A phenylalanine on one helix is the most distinctive residue of this site on a bacterial anti-sigma factor antagonist, and the starting nanobody surrounds it with side chains.

Target sequence: MEITDRKTNNTIIVELSGRIDAGSTESTEKYFSALISENDQNIIVNCENLDYINSSGLRILIMSLKKQAAKEKKLLLCNLQKNIKEVFQFSGFTNLFKIELNLELAIKLIDS

Starting nanobody: QVQLQESGGGLVQAGGSLRLSCAASGQTSGIFIMGWFRQAPGKEREFVALILWRIDNPYYADSVQGRFTISRDNAETTVYLQMNSLKPEDTAVYYCAALARDPRNPNGQTRYWGQGTQVTVSS

Here is the predicted structure of the unmutated complex.
Amino acid sequence: MEITDRKTNNTIIVELSGRIDAGSTESTEKYFSALISENDQNIIVNCENLDYINSSGLRILIMSLKKQAAKEKKLLLCNLQKNIKEVFQFSGFTNLFKIELNLELAIKLIDS
Amino acid sequence: QVQLQESGGGLVQAGGSLRLSCAASGQTSGIFIMGWFRQAPGKEREFVALILWRIDNPYYADSVQGRFTISRDNAETTVYLQMNSLKPEDTAVYYCAALARDPRNPNGQTRYWGQGTQVTVSS
């Protein structure tokens, strides 16, 4: 599991690569917690290379969204792979997150 | 076509446990997700738990995480919801749901619902 980020003027773009599973859940939680506490910017999470996410990983994203909302900041997802998108659609999590097809569309939405 | 039949609902005291079952019948080979939703009186239907059928991978709503466990029986195309540490706010009609691929349209999918089973948790 690899997580990187880069900053633009108003937005942090986070790149998720690999799997959020039992072996990576704690480090992923610490990463997002630190990123949010240390920055006051909107966040886009690029999921293009995210191959798998377990229930705990999904909870980390939900808590991060709530932490951003408490700071009046946004958290968007983009490039969800098909099987992950199906889980979101079945569960109704598409109603919680703004999910864009790709990074370009997510940037346009967040810069509105 | 897929038919879903829930069972196992009932009345239980707070802190108690119930186990719901949902048996799928008909053309079940296309099913790739099964799960549970619930609807309390005057509320919208809400997600409870799901399981990815092929890889046996469960997901839970925050409100039930750690208290409910979803599982499956491949031989019978049946999903179970073990509900522990029940609270009065868990009172609802619980619906089984399945998502299946459409054999006539490979990009299409169909959602199926059961008729629901009442769970009542008394204080």

That residue is the target's F90. Near it lie E86, V87 and S91, while Y52 to R59 form the other side of the site. Numbering is sequential along each chain, with no antibody scheme. Every structure and binding verdict here is computed rather than measured. Changes are always in the binder, and each design is compared with its parent, the best design so far.

## Position 32

Would one expect F32K to bind less well than the parent? No, better binding is predicted. This CDR1 phenylalanine only leans on the target's E86, whereas lysine also forms a salt bridge with it. That probably outweighs coming near the target's positive K82. The change is kept.

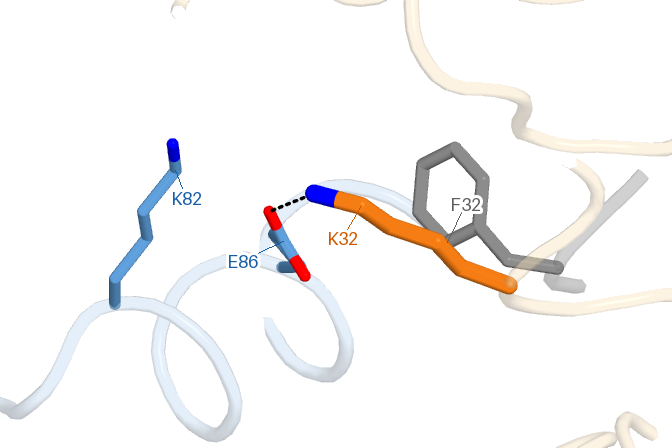
F32K beside the target's K82 and E86, with the old side chain gray, the new one orange and target residues blue. Each close-up shows one of several predicted models, with close polar atoms joined by dashes; the text counts only contacts that most of the models share.

## Position 97

Does A97W weaken binding? Yes, drastically in the prediction, and the complex cannot be modelled reliably. The CDR3 alanine rests against the target's F90, where a bulky indole probably has no room.

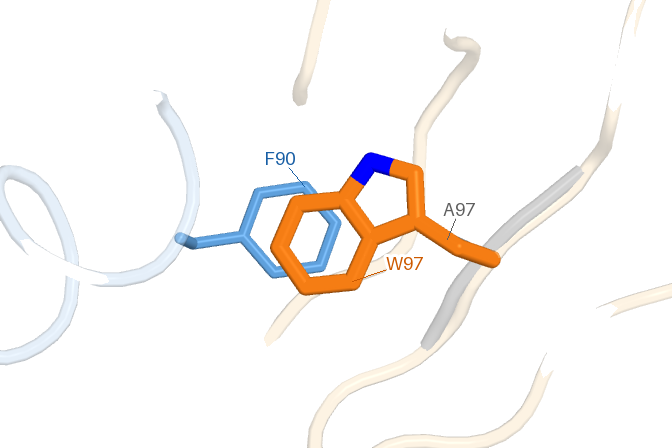
A97W laid onto the parent's pose, near the target's F90.

## Position 52

If L52W went in, would the complex be more or less stable? About equally stable, by prediction. The CDR2 leucine touches the target's V87; tryptophan also reaches N83 and hydrogen-bonds to E86. The binder's N57 loses its hydrogen bond to the target's Y52, however, so gains and losses may cancel. The parent stays.

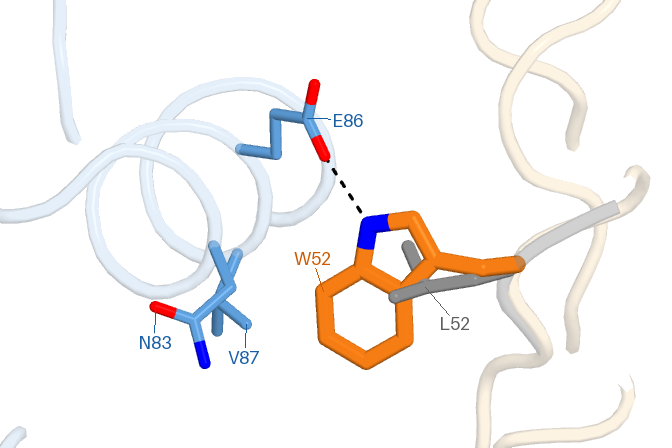
L52W with the target's N83, E86 and V87, the parent laid onto the new pose.

## Positions 35 and 59

Does G35R+Y59H retain less affinity than the parent? Yes, far less is predicted, with no dependable pose. In the parent, G35 of CDR1 grazes the target's F90, while Y59 of CDR2 hydrogen-bonds to the target's I53 backbone and lies across I53, N54, S55, L58 and V87. Arginine may crowd the interface and histidine may reach too little, but their effects cannot be separated.

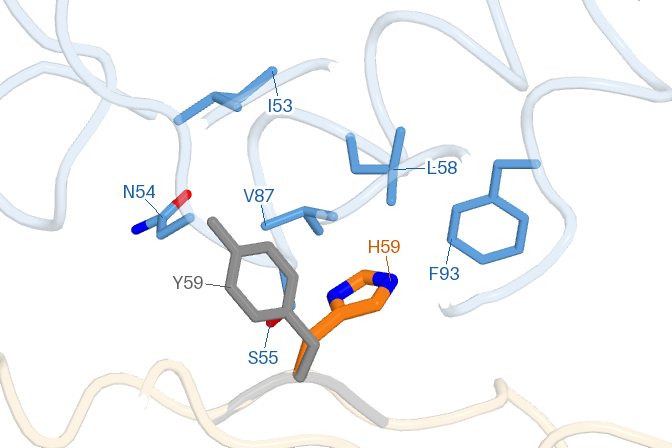
Y59H laid onto the parent's pose, with target residues including I53, S55 and V87.

## Positions 33 and 50

Is I33Y+L50S harmful or helpful? Very harmful to predicted binding, leaving the pose uncertain. I33 of CDR1 and L50 of CDR2 both press on the target's F90, and I33 also meets E86. A larger ring and a small polar group could each spoil this nonpolar enclosure.

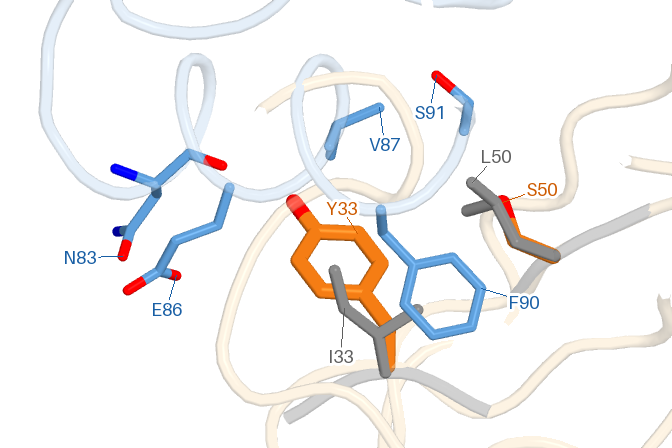
I33Y+L50S laid onto the parent's pose, near the target's E86, V87 and F90.

## Position 97 again

Is it true that A97V leaves binding unaffected? Yes, essentially, in the model. Valine meets the target's F90 as alanine does. Set beside tryptophan, it suggests room for modest growth only. Alanine stays.

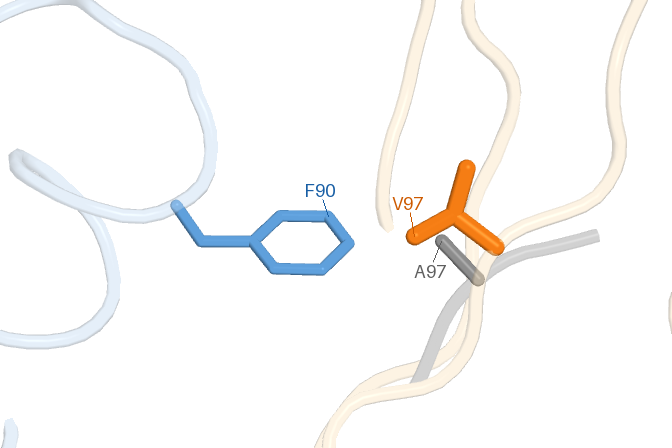
A97V beside the target's F90.

## Position 55

Would one expect I55L to bind less well? No, comparable binding is expected. The CDR2 isoleucine has no lasting target contact, and leucine settles against the target's Y52. This peripheral contact seems worth little, and the change is dropped.

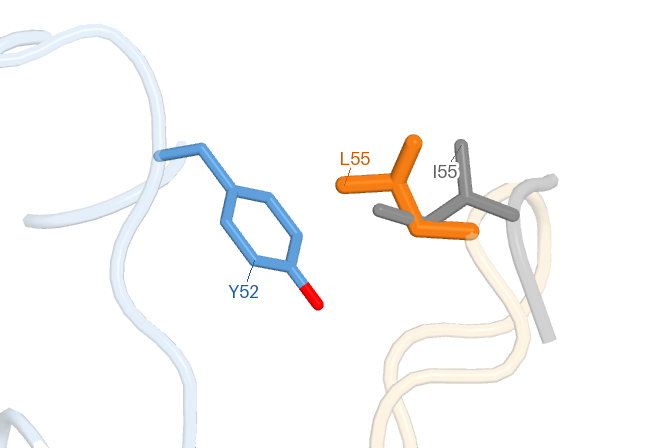
I55L beside the target's Y52.

## Positions 99 and 107

Does L99G+N107G weaken binding? No, it is predicted to strengthen it. In CDR3, position 99 gives up most of its contact with the target's F90, and position 107 loses a faint one with K82. Elsewhere, the binder's F47 gains contact with the target's F93, and L50 with S91. The glycines may let the nanobody settle differently, though neither can be credited alone. Both are kept.

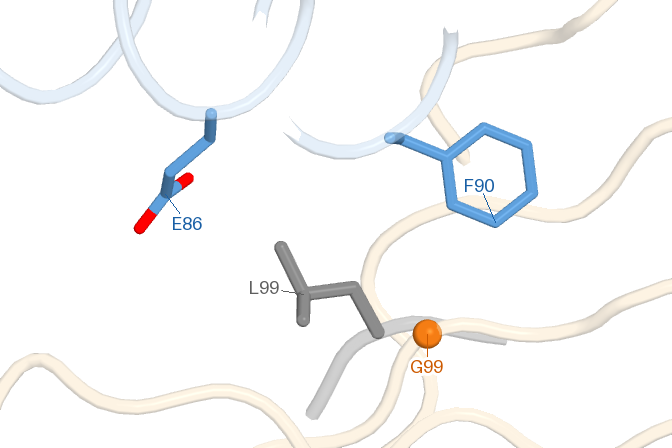
L99G near the target's E86 and F90.

## Positions 52 and 98

With L52P+A98P, would the complex be more or less stable? Far less stable, the model suggests, and it finds no convincing pose. In the parent, L52 touches the target's V87, and A98 of CDR3 only brushes F90. Proline restricts the backbone and lacks an amide hydrogen, so either change might distort the binding surface.

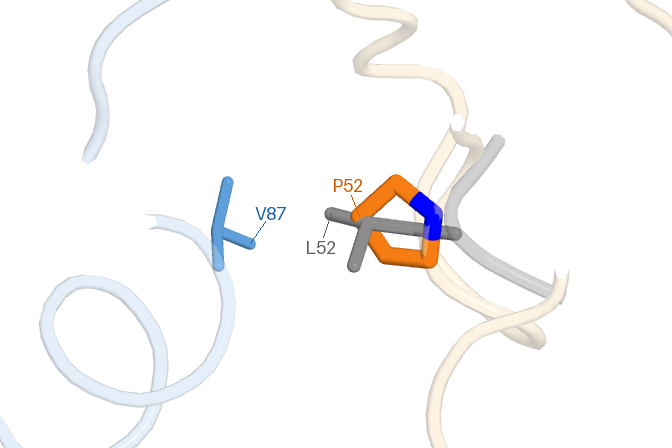
L52P near the target's V87.

## Positions 35 and 52

Does G35F+L52R retain less affinity? Yes, much less by prediction, without a trustworthy pose. A ring replaces glycine close to the target's F90, and a charge replaces leucine against nonpolar V87. Both designs that enlarge position 35 fare badly, hinting at tight space, but each carries a second change.

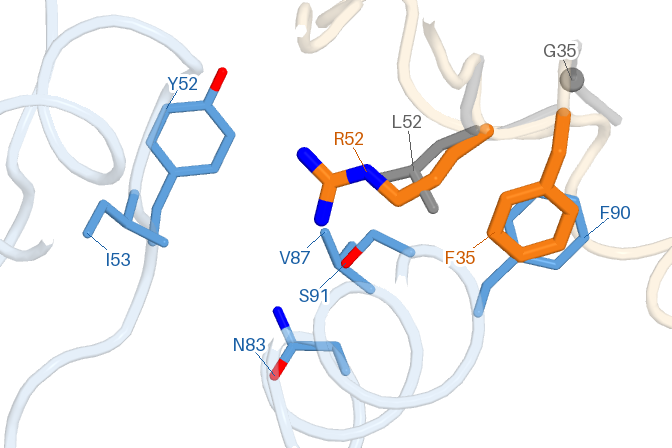
G35F+L52R laid onto the parent's pose, with target residues including V87 and F90.

## Positions 50 and 52

Is L50Y+L52T harmful or helpful? Severely harmful, as computed, and the binder cannot be placed with confidence. The parent's L50 fits against the target's F90 and S91, and L52 against V87. Tyrosine may overfill the first space, or threonine may underfill the second.

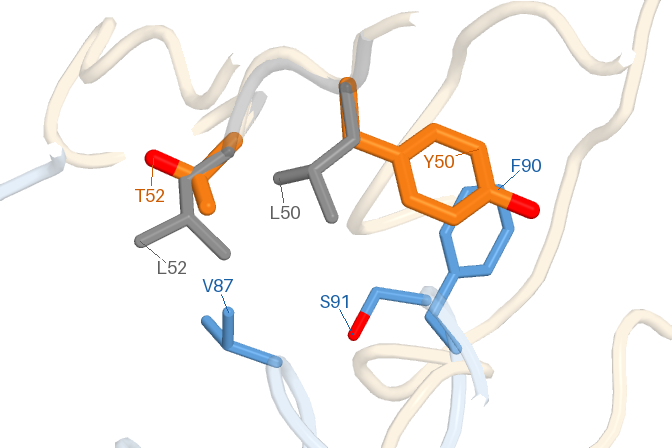
L50Y+L52T laid onto the parent's pose, near the target's V87, F90 and S91.

## Position 109

Is it true that Q109L leaves binding unaffected? No, predicted binding rises. The CDR3 glutamine scarcely reaches the target's E86, while leucine lies against it, plausibly along the nonpolar stem of the glutamate. The gain comes even though the binder's R111 loses a hydrogen bond to the target's Q89 backbone. This design becomes the parent.

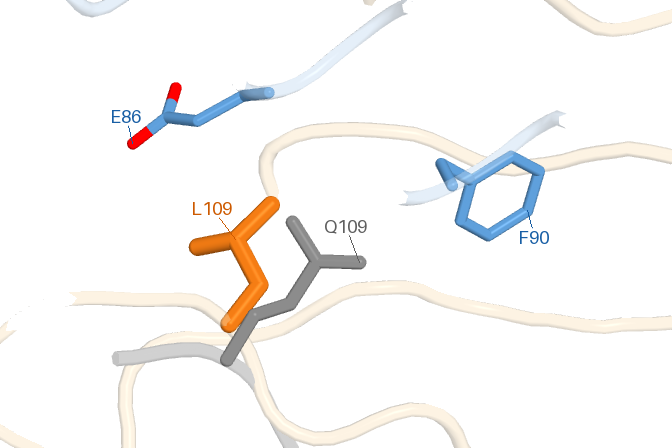
Q109L beside the target's E86 and F90.

## Position 111

Would one expect R111L to bind less well? Yes, weaker binding is predicted. This CDR3 arginine both rests on the target's F90 and hydrogen-bonds to its backbone. Leucine keeps the packing but cannot make that bond, which probably explains the loss.

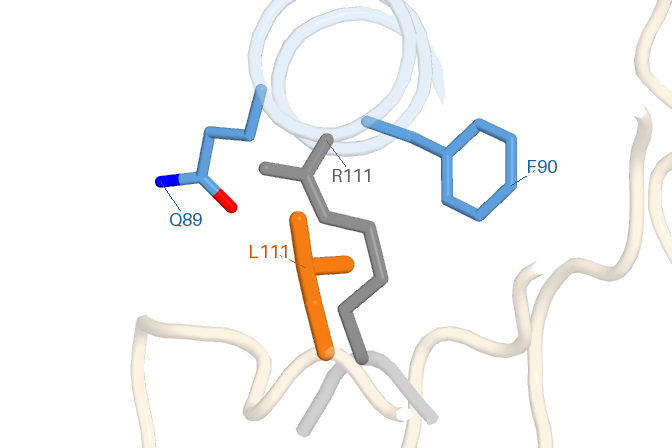
R111L beside the target's Q89 and F90.

## Position 108

Does G108S weaken binding? No, modelled binding looks unaffected. Neither residue holds a contact with the target from this CDR3 position. The binder's R101 gains a salt bridge with the target's E86 but also approaches positive K82, perhaps offsetting it. Glycine stays.

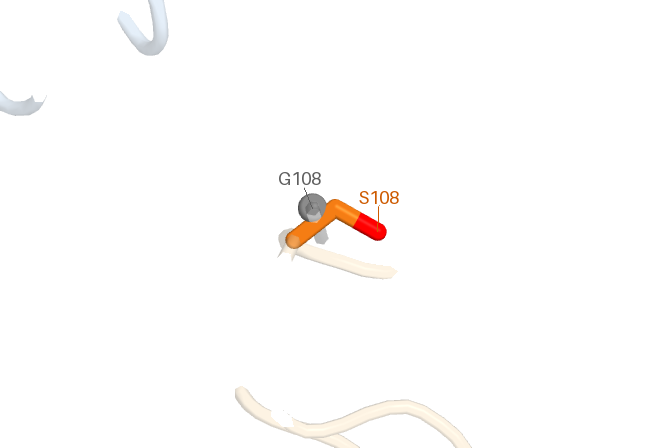
G108S, with no target residue close enough to draw.

## Position 52 again

If L52F went in, would the complex be more or less stable? Less stable, by prediction. Phenylalanine keeps leucine's contact with the target's V87 and adds N83, so the contacts do not explain the drop. It does lack the hydrogen bond to E86 that may have compensated for tryptophan's bulk.

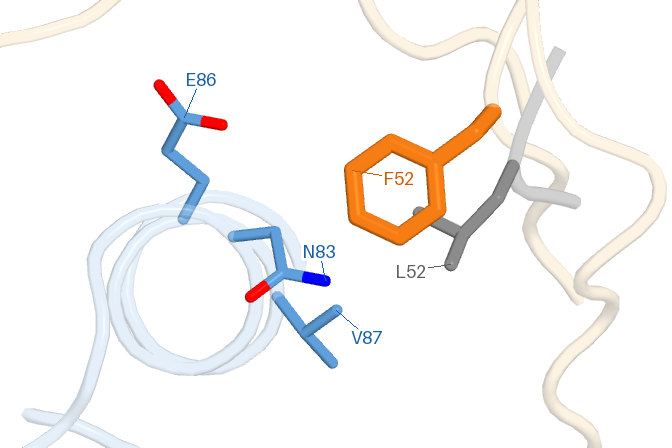
L52F with the target's N83, E86 and V87.

## Position 59

Does Y59L retain less affinity? Yes, it is predicted to retain less. Leucine touches only the target's S55 and L58, giving up I53, N54, V87 and the hydrogen bond to the I53 backbone. Tyrosine's reach and hydroxyl both seem suited to this broad patch.

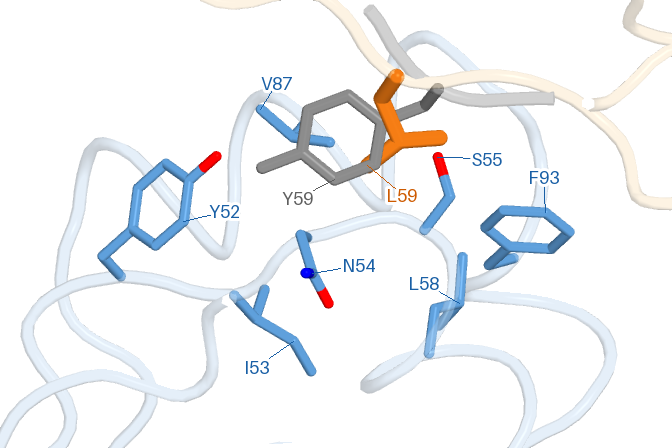
Y59L with target residues including I53, S55, L58 and V87.

## Positions 55 and 56

Is I55G+D56G harmful or helpful? Helpful, according to the model. In the parent's CDR2, I55 skims the target's Y52 and D56 has no stable contact. Neither glycine holds one, and the binder's L52 loses its packing on the target's V87. Contacts do not account for the gain, though glycines might ease the loop's turn. Both are carried forward.

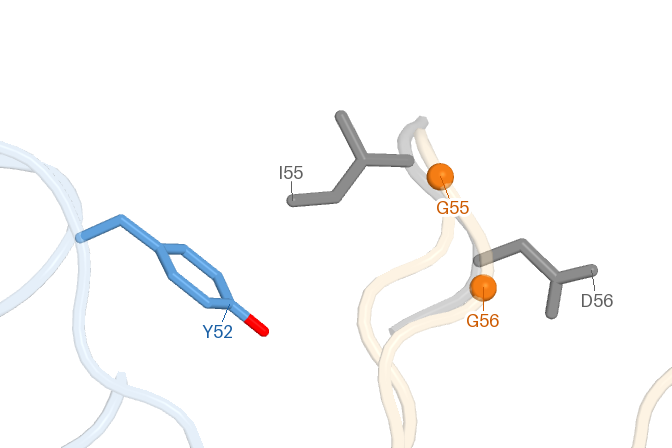
I55G+D56G near the target's Y52.

## Positions 59 and 109

Is it true that Y59F+L109N leaves binding unaffected? No, predicted binding drops sharply. Phenylalanine keeps tyrosine's packing but loses the hydrogen bond to the target's I53, and asparagine hardly reaches E86. The binder's N57 also loses its hydrogen bond to the target's Y52. Any of these losses may contribute.

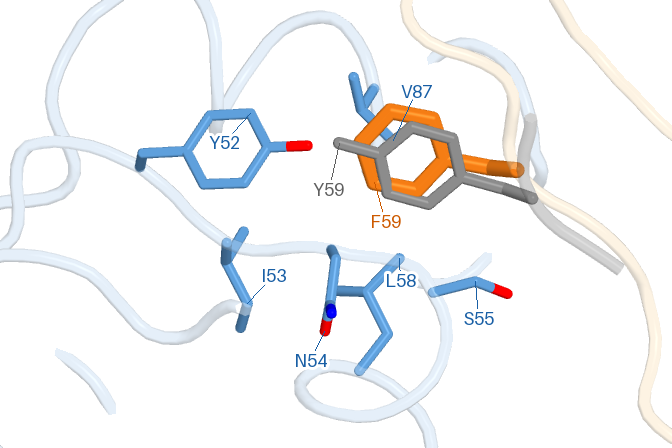
Y59F with target residues including Y52, I53 and V87.

## Position 98

Would one expect A98Y to bind less well? No, similar binding is expected. Tyrosine, like alanine, only grazes the target's F90, so it probably points away from the interface. The binder's L109 gains contact with F90 and a backbone hydrogen bond to Q89, without clear benefit. Alanine stays.

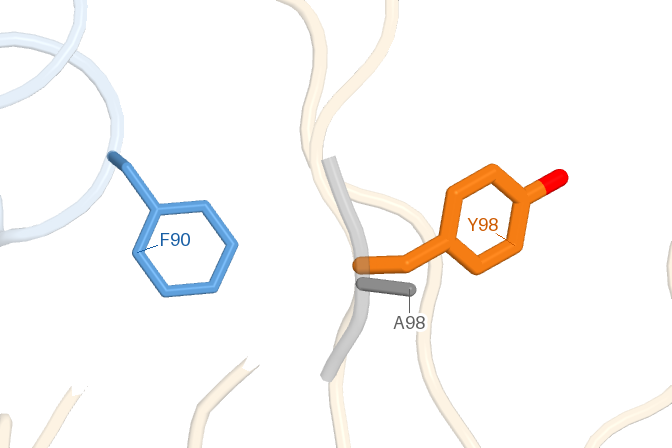
A98Y near the target's F90.

## What this target wants

The best design combines F32K+I55G+D56G+L99G+N107G+Q109L. It is predicted to bind far better than the starting nanobody, with a confidently modelled interface.

Final sequence: QVQLQESGGGLVQAGGSLRLSCAASGQTSGIKIMGWFRQAPGKEREFVALILWRGGNPYYADSVQGRFTISRDNAETTVYLQMNSLKPEDTAVYYCAAGARDPRNPGGLTRYWGQGTQVTVSS

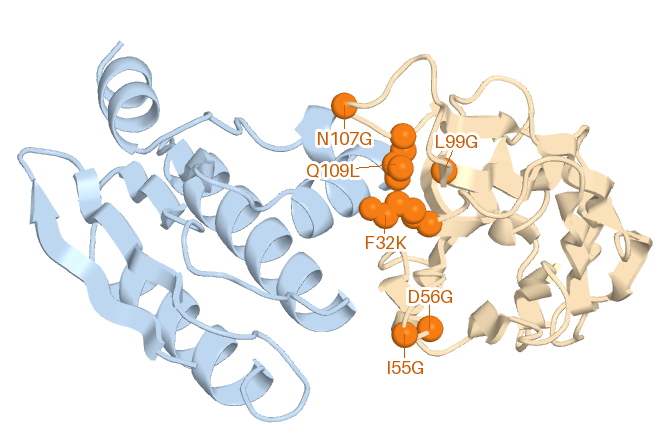
The final complex, target pale blue and binder pale orange, with side chains that differ from the start as orange spheres.

The predictions favor a snug nonpolar enclosure for the target's F90, built from the binder's I33, F37, L50 and a small residue at 97, with F47 covering the target's S91 and F93. Arginine at binder position 111 adds a hydrogen bond to the F90 backbone. The target's E86 is well served by a salt bridge from K32 and packing from L109. Across the site, the predictions favor tyrosine at binder position 59, spanning the patch from the target's I53 to V87, while the binder's N57 and Y60 hydrogen-bond to the target's Y52 and S55. Glycine pairs at binder positions 55 and 56, and at 99 and 107, are also favored, for less certain reasons.

The predictions disfavor tryptophan at binder position 97, phenylalanine at 52, and leucine at 59 or 111. Bulk at 35, replacements for I33 or L50, and prolines at 52 and 98 also look risky, although these appear only in paired changes.